Engineer: The target is hydroxymyristoyl-ACP dehydratase from Pseudomonadota: MLMTRGALTDLIPHAGTMCLLDGVLSWDRNRIRCIARSHRDPDNPLRHAGRLAALCGVEYASQAMAVHGGLTGGGTRPAAGYLASLRDLACRVERLDDLVDDLIIEAENLTGEGSRVIYAFSVTAAGRELLNGRAAVVIDAGIADLGAA

The starting nanobody, numbered sequentially along its chain, is: QVQLQESGGGLVQPGGSLRLSCAASGRTEIVLVMGWFRQAPGKGREFVASIRVFDGGTDYTDSVKGRFTISRDNAKNTMYLQMNNLKPEDTATYYCARRLLLLGVGPRGLYVHWGQGTQVTVSS

Predicted structure:
């Protein structure tokens, strides 16, 4: 475990139960692997009617991408960003809350120029892919103009 | 690109009802949340209601709870806002919007697609 949850709150704006990740297992310039146990937490803010839908795995991936951006940016708190698009999404289960194994979240930067970054991501448990896809993330893009977007 | 079109606005007396619709067309991107915002003259745009696309979870601003109901027709990719017991303070331009993430940073998360707006006027 390279980083624990406490250290993650210095790199992403999500606090308390809104921080879905529990740690970083490994990272380099292009990749990150994170671990999460919060899918089993009944207080997980993404739950609806007691269930954590599998598509909520996109939120886990988005936080892993944000952590990766912070780490590759020299350890400073990353600028606010948003997910601009989501492509090639494959989801192989209906829910995450009934999985006993930890979630492994992987993200790989496929292109990384300027304020727009493309990641491939996956969420797995016990070696099985639960969800994977590609995301475009816009970083530091004038978040104050959200109503104009 | 996605285009959002609101409809169903109009003039109604206090206590009346309207149903707003939001239809999405164009290239369909996956989104996790759809919502309604409103803007009264001289005021900022404020959150009204949202619905989670895949499990139907809803959220409402306090002033509309019990009076407004957000819903979605999965087959038609259409979102609705049923507005009952309307009051003059509900008068505003209503906008539909969509976002990719459930846990946004900042006010009510990042909404990336917006409609053109439909006028609702509640007047005696």
């Amino acid at each position: 475990m390279l980083m624990t949850r406490g250290a993650l709150t210095d790199l992403i704006p999500h606090a308390g139960t809104m921080c879905l990740l529990d740690g970083v297992l490994s990272w380099d310039r292009n990749r990150i692997r994170c671990i999460a146990r919060s899918h089993r937490d009944p207080d997980n803010p993404l739950r609806h009617a007691g269930r954590l839908a599998a598509l909520c795995g996109v939120e886990y991936a988005s936080q892993a991408m944000a952590v990766h951006g912070g780490l590759t940016g020299g350890g400073t708190r990353p600028a606010a960003g948003y997910l601009a698009s989501l492509r090639d999404l494959a989801c192989r289960v209906e829910r995450l809350d009934d999985l006993v194994d930890d979630l492994i979240i992987e993200a790989e930067n496929l292109t990384g120029e300027g304020s727009r970054v493309i990641y491939a991501f996956s969420v797995t448990a016990a070696g099985r892919e639960l969800l994977n896809g590609r995301a475009a993330v816009v970083i530091d893009a004038g978040i104050a103009d959200l109503g104009a977007a | 690109q996605v285009q959002l079109q609101e409809s169903g606005g109009g003039l109604v007396q206090p206590g009346g009802s309207l149903r707003l619709s939001c239809a999405a067309s164009g290239r369909t991107e996956i989104v996790l949340v759809m919502g309604w915002f409103r803007q009264a003259p001289g005021k900022g745009r404020e959150f009204v209601a949202s619905i989670r696309v895949f499990d139907g979870g809803t959220d409402y601003t306090d002033s509309v709870k019990g009076r407004f109901t957000i819903s979605r027709d999965n087959a038609k990719n259409t979102m609705y806002l049923q507005m009952n017991n309307l009051k003059p303070e509900d008068t505003a331009t209503y906008y539909c919007a969509r976002r990719l993430l459930l846990l946004g940073v900042g006010p009510r998360g990042l909404y990336v697609h917006w409609g053109q707006g439909t006028q609702v006027t509640v007047s005696s």

Analyst: All structures and binding effects here are predictions from scoring modelled interfaces, not measurements.

Engineer: What does D55G in the binder's CDR2 do?

Analyst: The modelled interface deteriorates sharply. D55 rests against target H48 and makes a backbone hydrogen bond to it, whereas the mutant has no reliable pose. Glycine probably gives up that packing and loosens the loop.

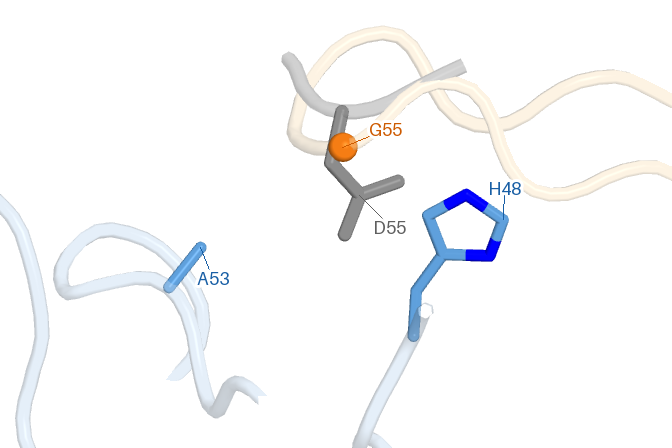
D55G laid onto the reference pose near target H48 and A53, with the old side chain gray, the new one orange and target residues blue. The close-ups each come from a single predicted structure, whose polar contacts are dashed; only those that persist from model to model count as bonds in the text.

Engineer: And L103W, in CDR3?

Analyst: It is level by the score, so the reference stays. Like leucine, tryptophan packs against target M18 and L46 and hydrogen-bonds to E59 through its backbone, but it trades packing on E59 for P45. Binder G104 gains backbone bonds to target H14 and E59, while binder V105 leaves target P13. These changes may cancel out.

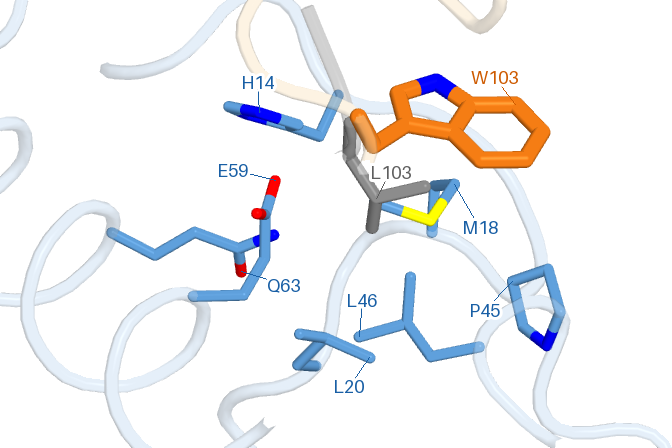
L103W with target M18, P45, L46 and E59.

Engineer: What about E29W, L101Y and G109Q together?

Analyst: That mutant is far inferior by the score. In the reference, CDR1's E29 forms a salt bridge with target R87, L101 lies against target E59, S62 and L83, and G109 grazes target L146. Tryptophan cannot make that salt bridge, but with the pose uncertain, no single substitution can be blamed.

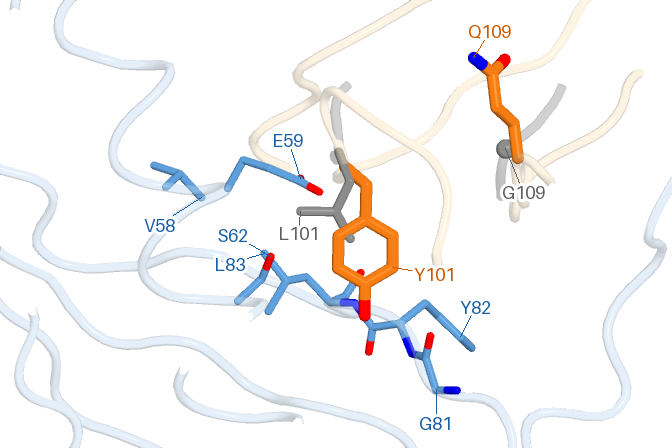
L101Y and G109Q near target E59, S62, Y82 and L83.

Engineer: How does E29I with L101F compare?

Analyst: The modelled interface deteriorates, and the binder's placement is doubtful. This pair also removes the charge facing target R87 and puts a ring where leucine meets target L83. Either could contribute.

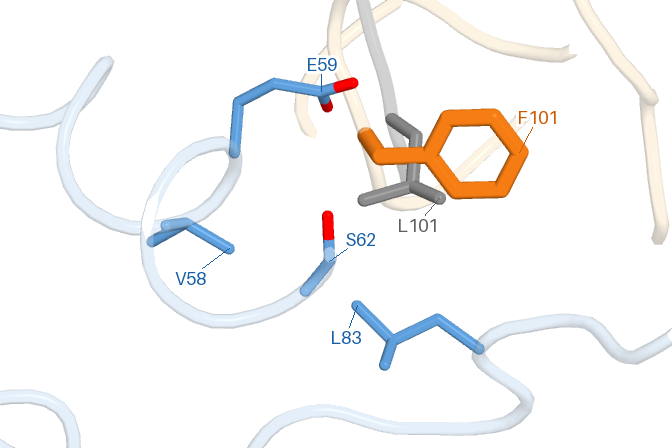
L101F near target E59, S62 and L83.

Engineer: What happens with L103N and Y111L in CDR3?

Analyst: The mutant is much inferior by the score, with no dependable pose. Asparagine replaces a leucine that covers target M18 and L46. Binder Y111 has no steady target contact, though it might support the loop's shape, and the two effects cannot be separated.

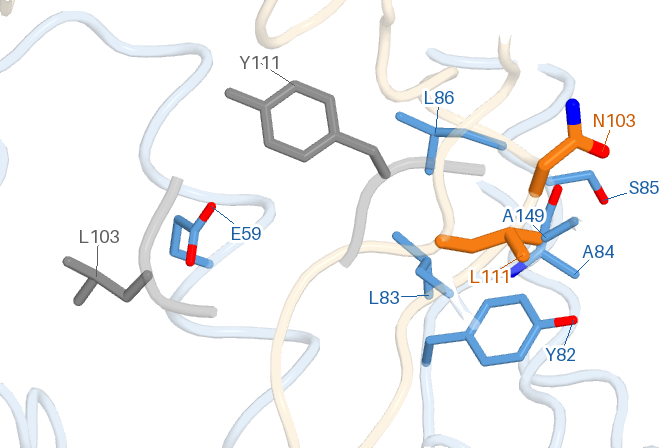
L103N and Y111L laid onto the reference pose, with target E59, Y82 and L83.

Engineer: And L101K, L102N and G109F?

Analyst: The modelled interface deteriorates greatly. Binder L102 packs against target L46 and E59, with a backbone bond to E59. Making both it and L101 polar may strip too much nonpolar surface from CDR3, but phenylalanine also adds bulk at 109, and no trustworthy pose settles the cause.

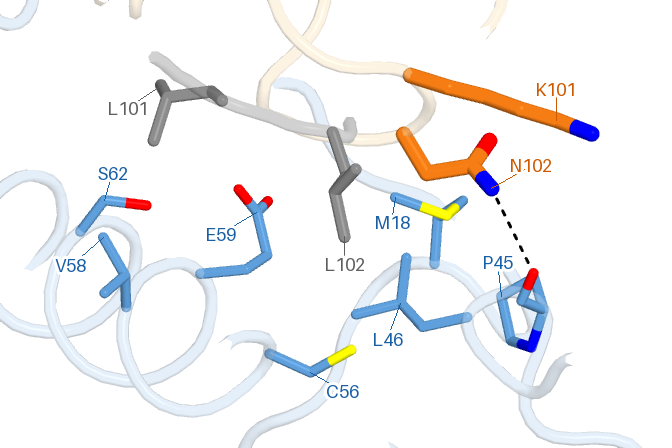
L102N and L101K near target L46, C56, E59 and S62.

Engineer: How do L100T, V105L and Y111I fare?

Analyst: Together they are far inferior by the score, and the binder finds no clear placement. L100 lies along the target strand at L83, A84 and S85, V105 touches target P13, and Y111 has no lasting contact. Threonine's hydroxyl may suit that strand poorly, though this mutant doesn't isolate it.

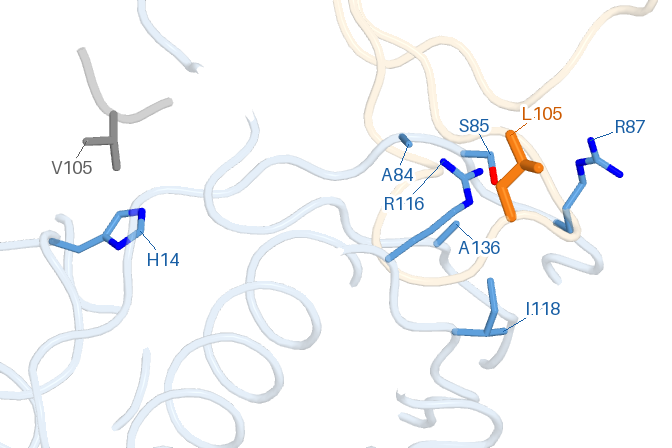
V105L laid onto the reference pose, with target H14, A84, S85 and R87.

Engineer: What about I30H alone, in CDR1?

Analyst: It is inferior by the score. I30 nestles against target L86 and L89, while the histidine mutant's pose is unresolved. A polar ring is probably a poor partner for those leucines.

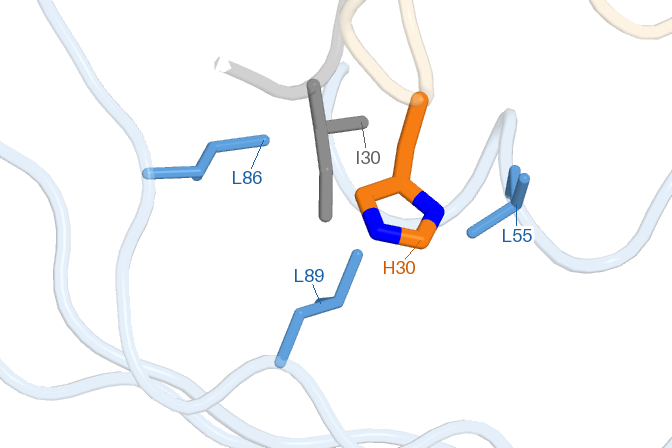
I30H near target L55, L86 and L89.

Engineer: And D55F with G57Q in CDR2?

Analyst: The modelled interface deteriorates severely, leaving no credible pose. Binder D55 holds target H48, and G57 just brushes it. Two larger side chains may crowd that spot, or the loop may need its aspartate.

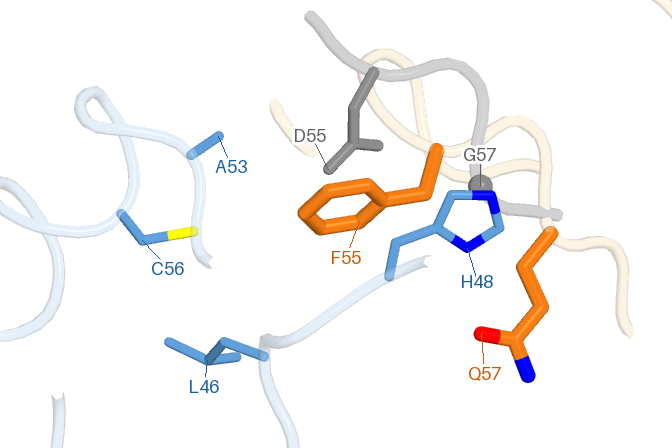
D55F and G57Q near target L46, H48 and A53.

Engineer: What does F54Y do?

Analyst: By the score, it is inferior. Binder F54 sits against target A53, L55 and C56, a largely nonpolar patch. The mutant cannot be placed with confidence, which suggests the patch lacks room or a partner for the added hydroxyl.

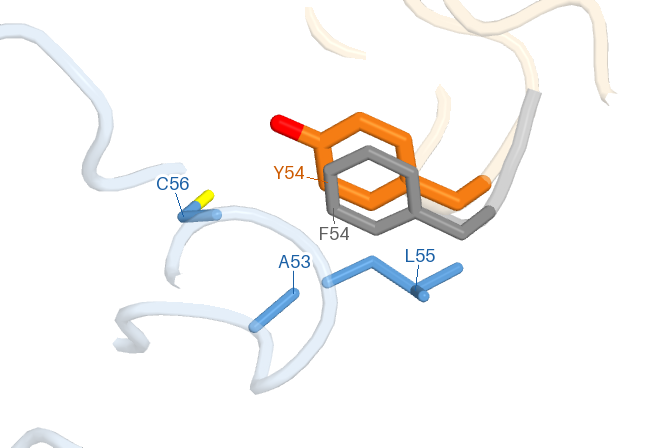
F54Y near target A53, L55 and C56.

Engineer: And L101Y on its own?

Analyst: The modelled interface is about as good as before, and the reference stands. Tyrosine keeps leucine's contact with target L83 and exchanges E59 and S62 for Y82. So this substitution alone doesn't account for the drop seen alongside E29W and G109Q.

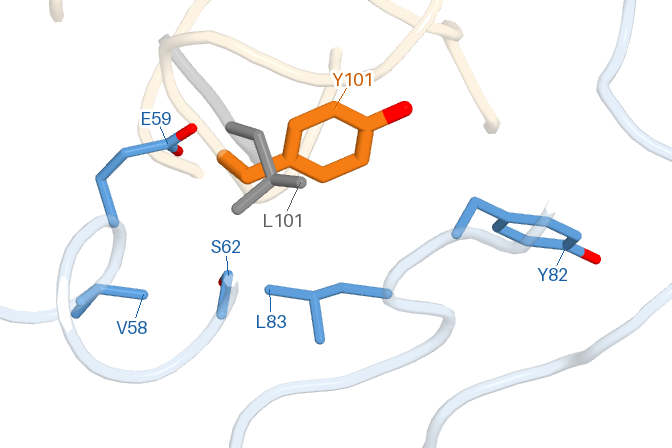
L101Y with target E59, S62, Y82 and L83.

Engineer: What comes of L100V with G106R?

Analyst: The modelled interface improves, and this becomes the reference. V100 keeps target L83 and S85 and reaches L86 in place of A84, while position 106 has no steady contact before or after. Binder E29 loses its salt bridge to target R87, and binder L101 leaves target S62. Compact, nonpolar valine may fit the strand better, but the gain belongs to the pair.

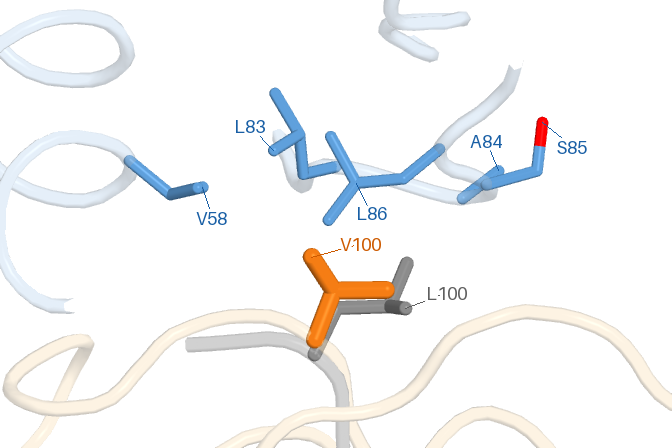
L100V with target L83, A84, S85 and L86.

Engineer: How about R52N and G57Y in CDR2?

Analyst: They are far inferior by the score, and the pose is uncertain. Binder R52 hydrogen-bonds to the backbone of target L46, which the shorter asparagine may not reach. Tyrosine could also crowd target H48, which G57 only skims.

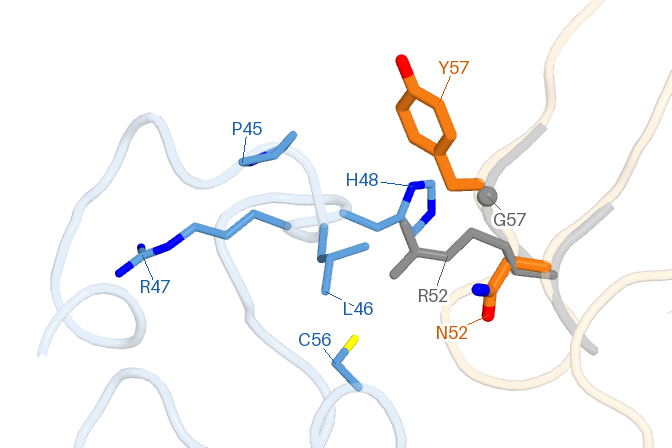
R52N and G57Y laid onto the reference pose, with target L46, R47 and H48.

Engineer: And P107N in CDR3?

Analyst: It is superior by the score and is carried forward. Neither proline nor asparagine steadily touches the target, but binder L32 now packs against target L86, and binder V112 against target A84. Removing proline's backbone constraint may let the loops settle differently.

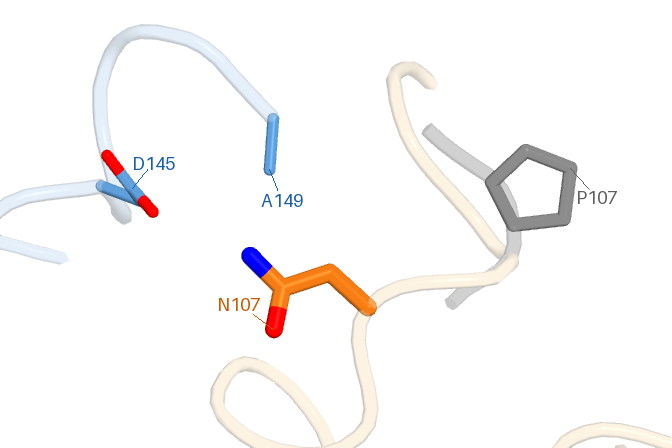
P107N, with the old binder laid onto the new pose, near target D145 and A149.

Engineer: What about L101G, L103S and L110V?

Analyst: The modelled interface improves, making this the new reference. Position 103 gives up packing on target M18, P45, L46 and E59, and serine instead hydrogen-bonds to E59 through both backbone and side chain. G101 loses E59 and only grazes L83, while V110 keeps target Y82 and adds I143. Binder L102 loses its backbone bond to E59, and binder V112 leaves Y82. A hydroxyl suits a carboxylate, so serine plausibly helps, but none of the three is isolated.

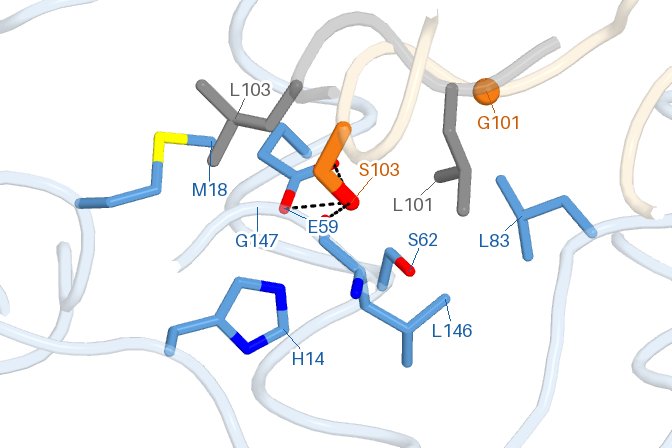
L103S and L101G with target M18, E59, S62 and L83.

Engineer: What does S103Y do from there?

Analyst: The score is essentially unchanged, so serine stays. Tyrosine loses both bonds to target E59 and packs against P13, H14 and M18 instead. That packing apparently compensates for the lost polar contacts.

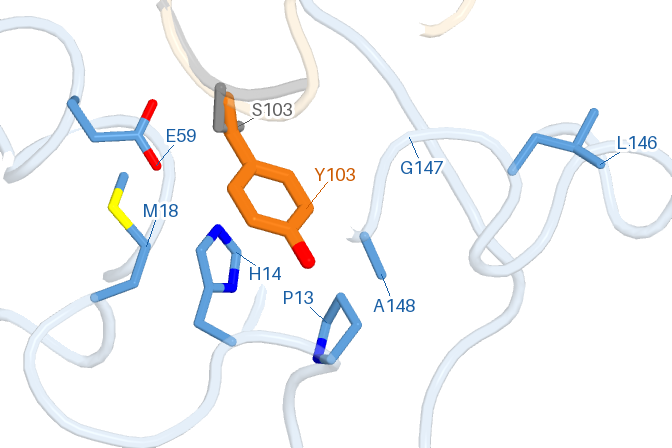
S103Y with target P13, H14, M18 and E59.

Engineer: And S103Y combined with G104N and R108E?

Analyst: It also ties by the score, and the reference holds. Y103 exchanges the E59 bonds for packing on target H14 and M18 and a hydrogen bond to the backbone of L146. Position 104 goes from no steady contact to brushing target D145, L146 and G147. Position 108 makes no lasting contact with either charge.

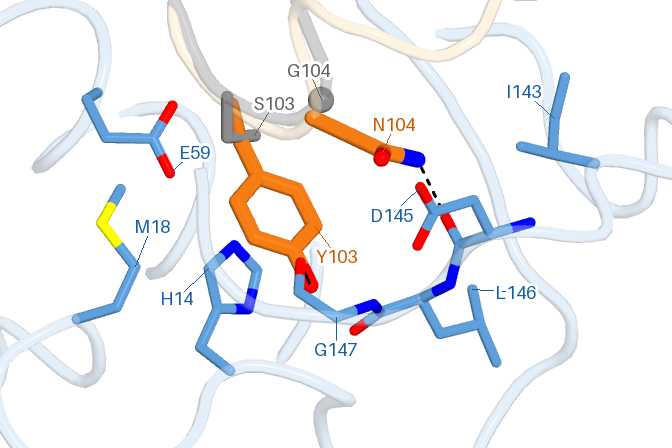
S103Y and G104N with target H14, M18, D145 and L146.

Engineer: How does G101F fare?

Analyst: The modelled interface deteriorates sharply. Phenylalanine packs against target S62 and L83, where glycine hardly touches L83, and binder V112 regains target Y82. These added contacts don't explain the loss. Since tyrosine is tolerated here in the starting design, the remodelled loop may have come to depend on glycine's size or flexibility.

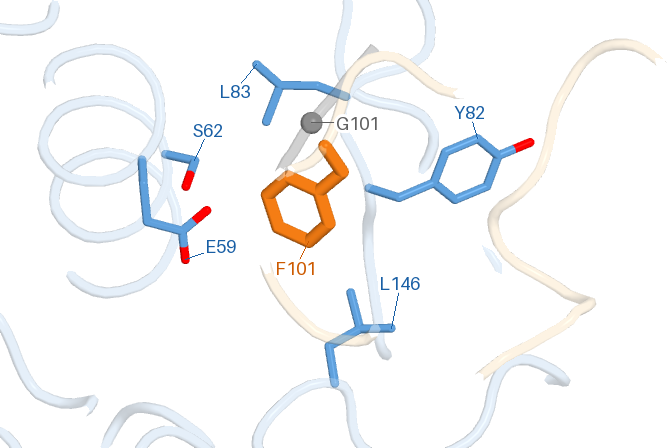
G101F with target S62, Y82 and L83.

Engineer: Which design is best overall?

Analyst: The one carrying L100V, L101G, L103S, G106R, P107N and L110V. It is far superior to the start by the score, and its interface is confidently predicted.

Its sequence is: QVQLQESGGGLVQPGGSLRLSCAASGRTEIVLVMGWFRQAPGKGREFVASIRVFDGGTDYTDSVKGRFTISRDNAKNTMYLQMNNLKPEDTATYYCARRVGLSGVRNRGVYVHWGQGTQVTVSS

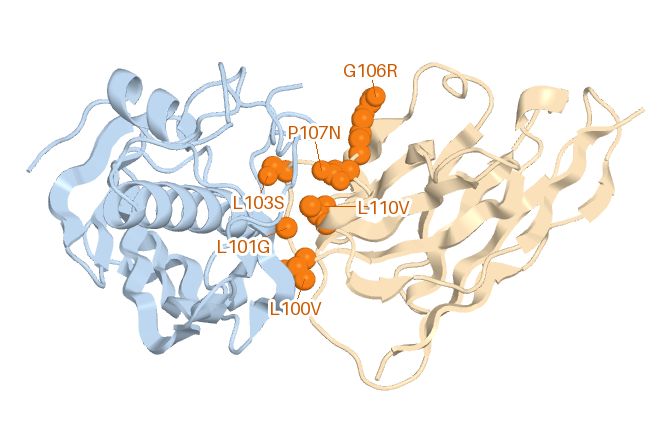
The final complex, with the target pale blue, the binder pale orange and the side chains that differ from the start as orange spheres.

Engineer: So what does this target want from a binder?

Analyst: The predictions favor nonpolar side chains over its hydrophobic surface. Binder I30 covers target L86 and L89, L32 meets V58 and L86, and F54 sits on A53, L55 and C56. In CDR3, V100 lies along target L83, S85 and L86, L102 meets C56 and E59, V110 covers Y82 and I143, and V112 touches A84.

They also favor keeping binder R52 and D55 for their hydrogen bonds to target L46 and H48. Binder position 103 can use serine to bond with target E59, or an aromatic ring to pack near M18. The salt bridge to target R87 appears dispensable, and asparagine is preferred to proline at binder 107, even without direct contact.

The substitutions to avoid in the binder are histidine at 30, tyrosine at 54, glycine at 55, and phenylalanine at 101 in the final loop. Bulk at 57 or 109, asparagine at 52 or 102, and replacing Y111 are also suspect, though those appear only in combinations.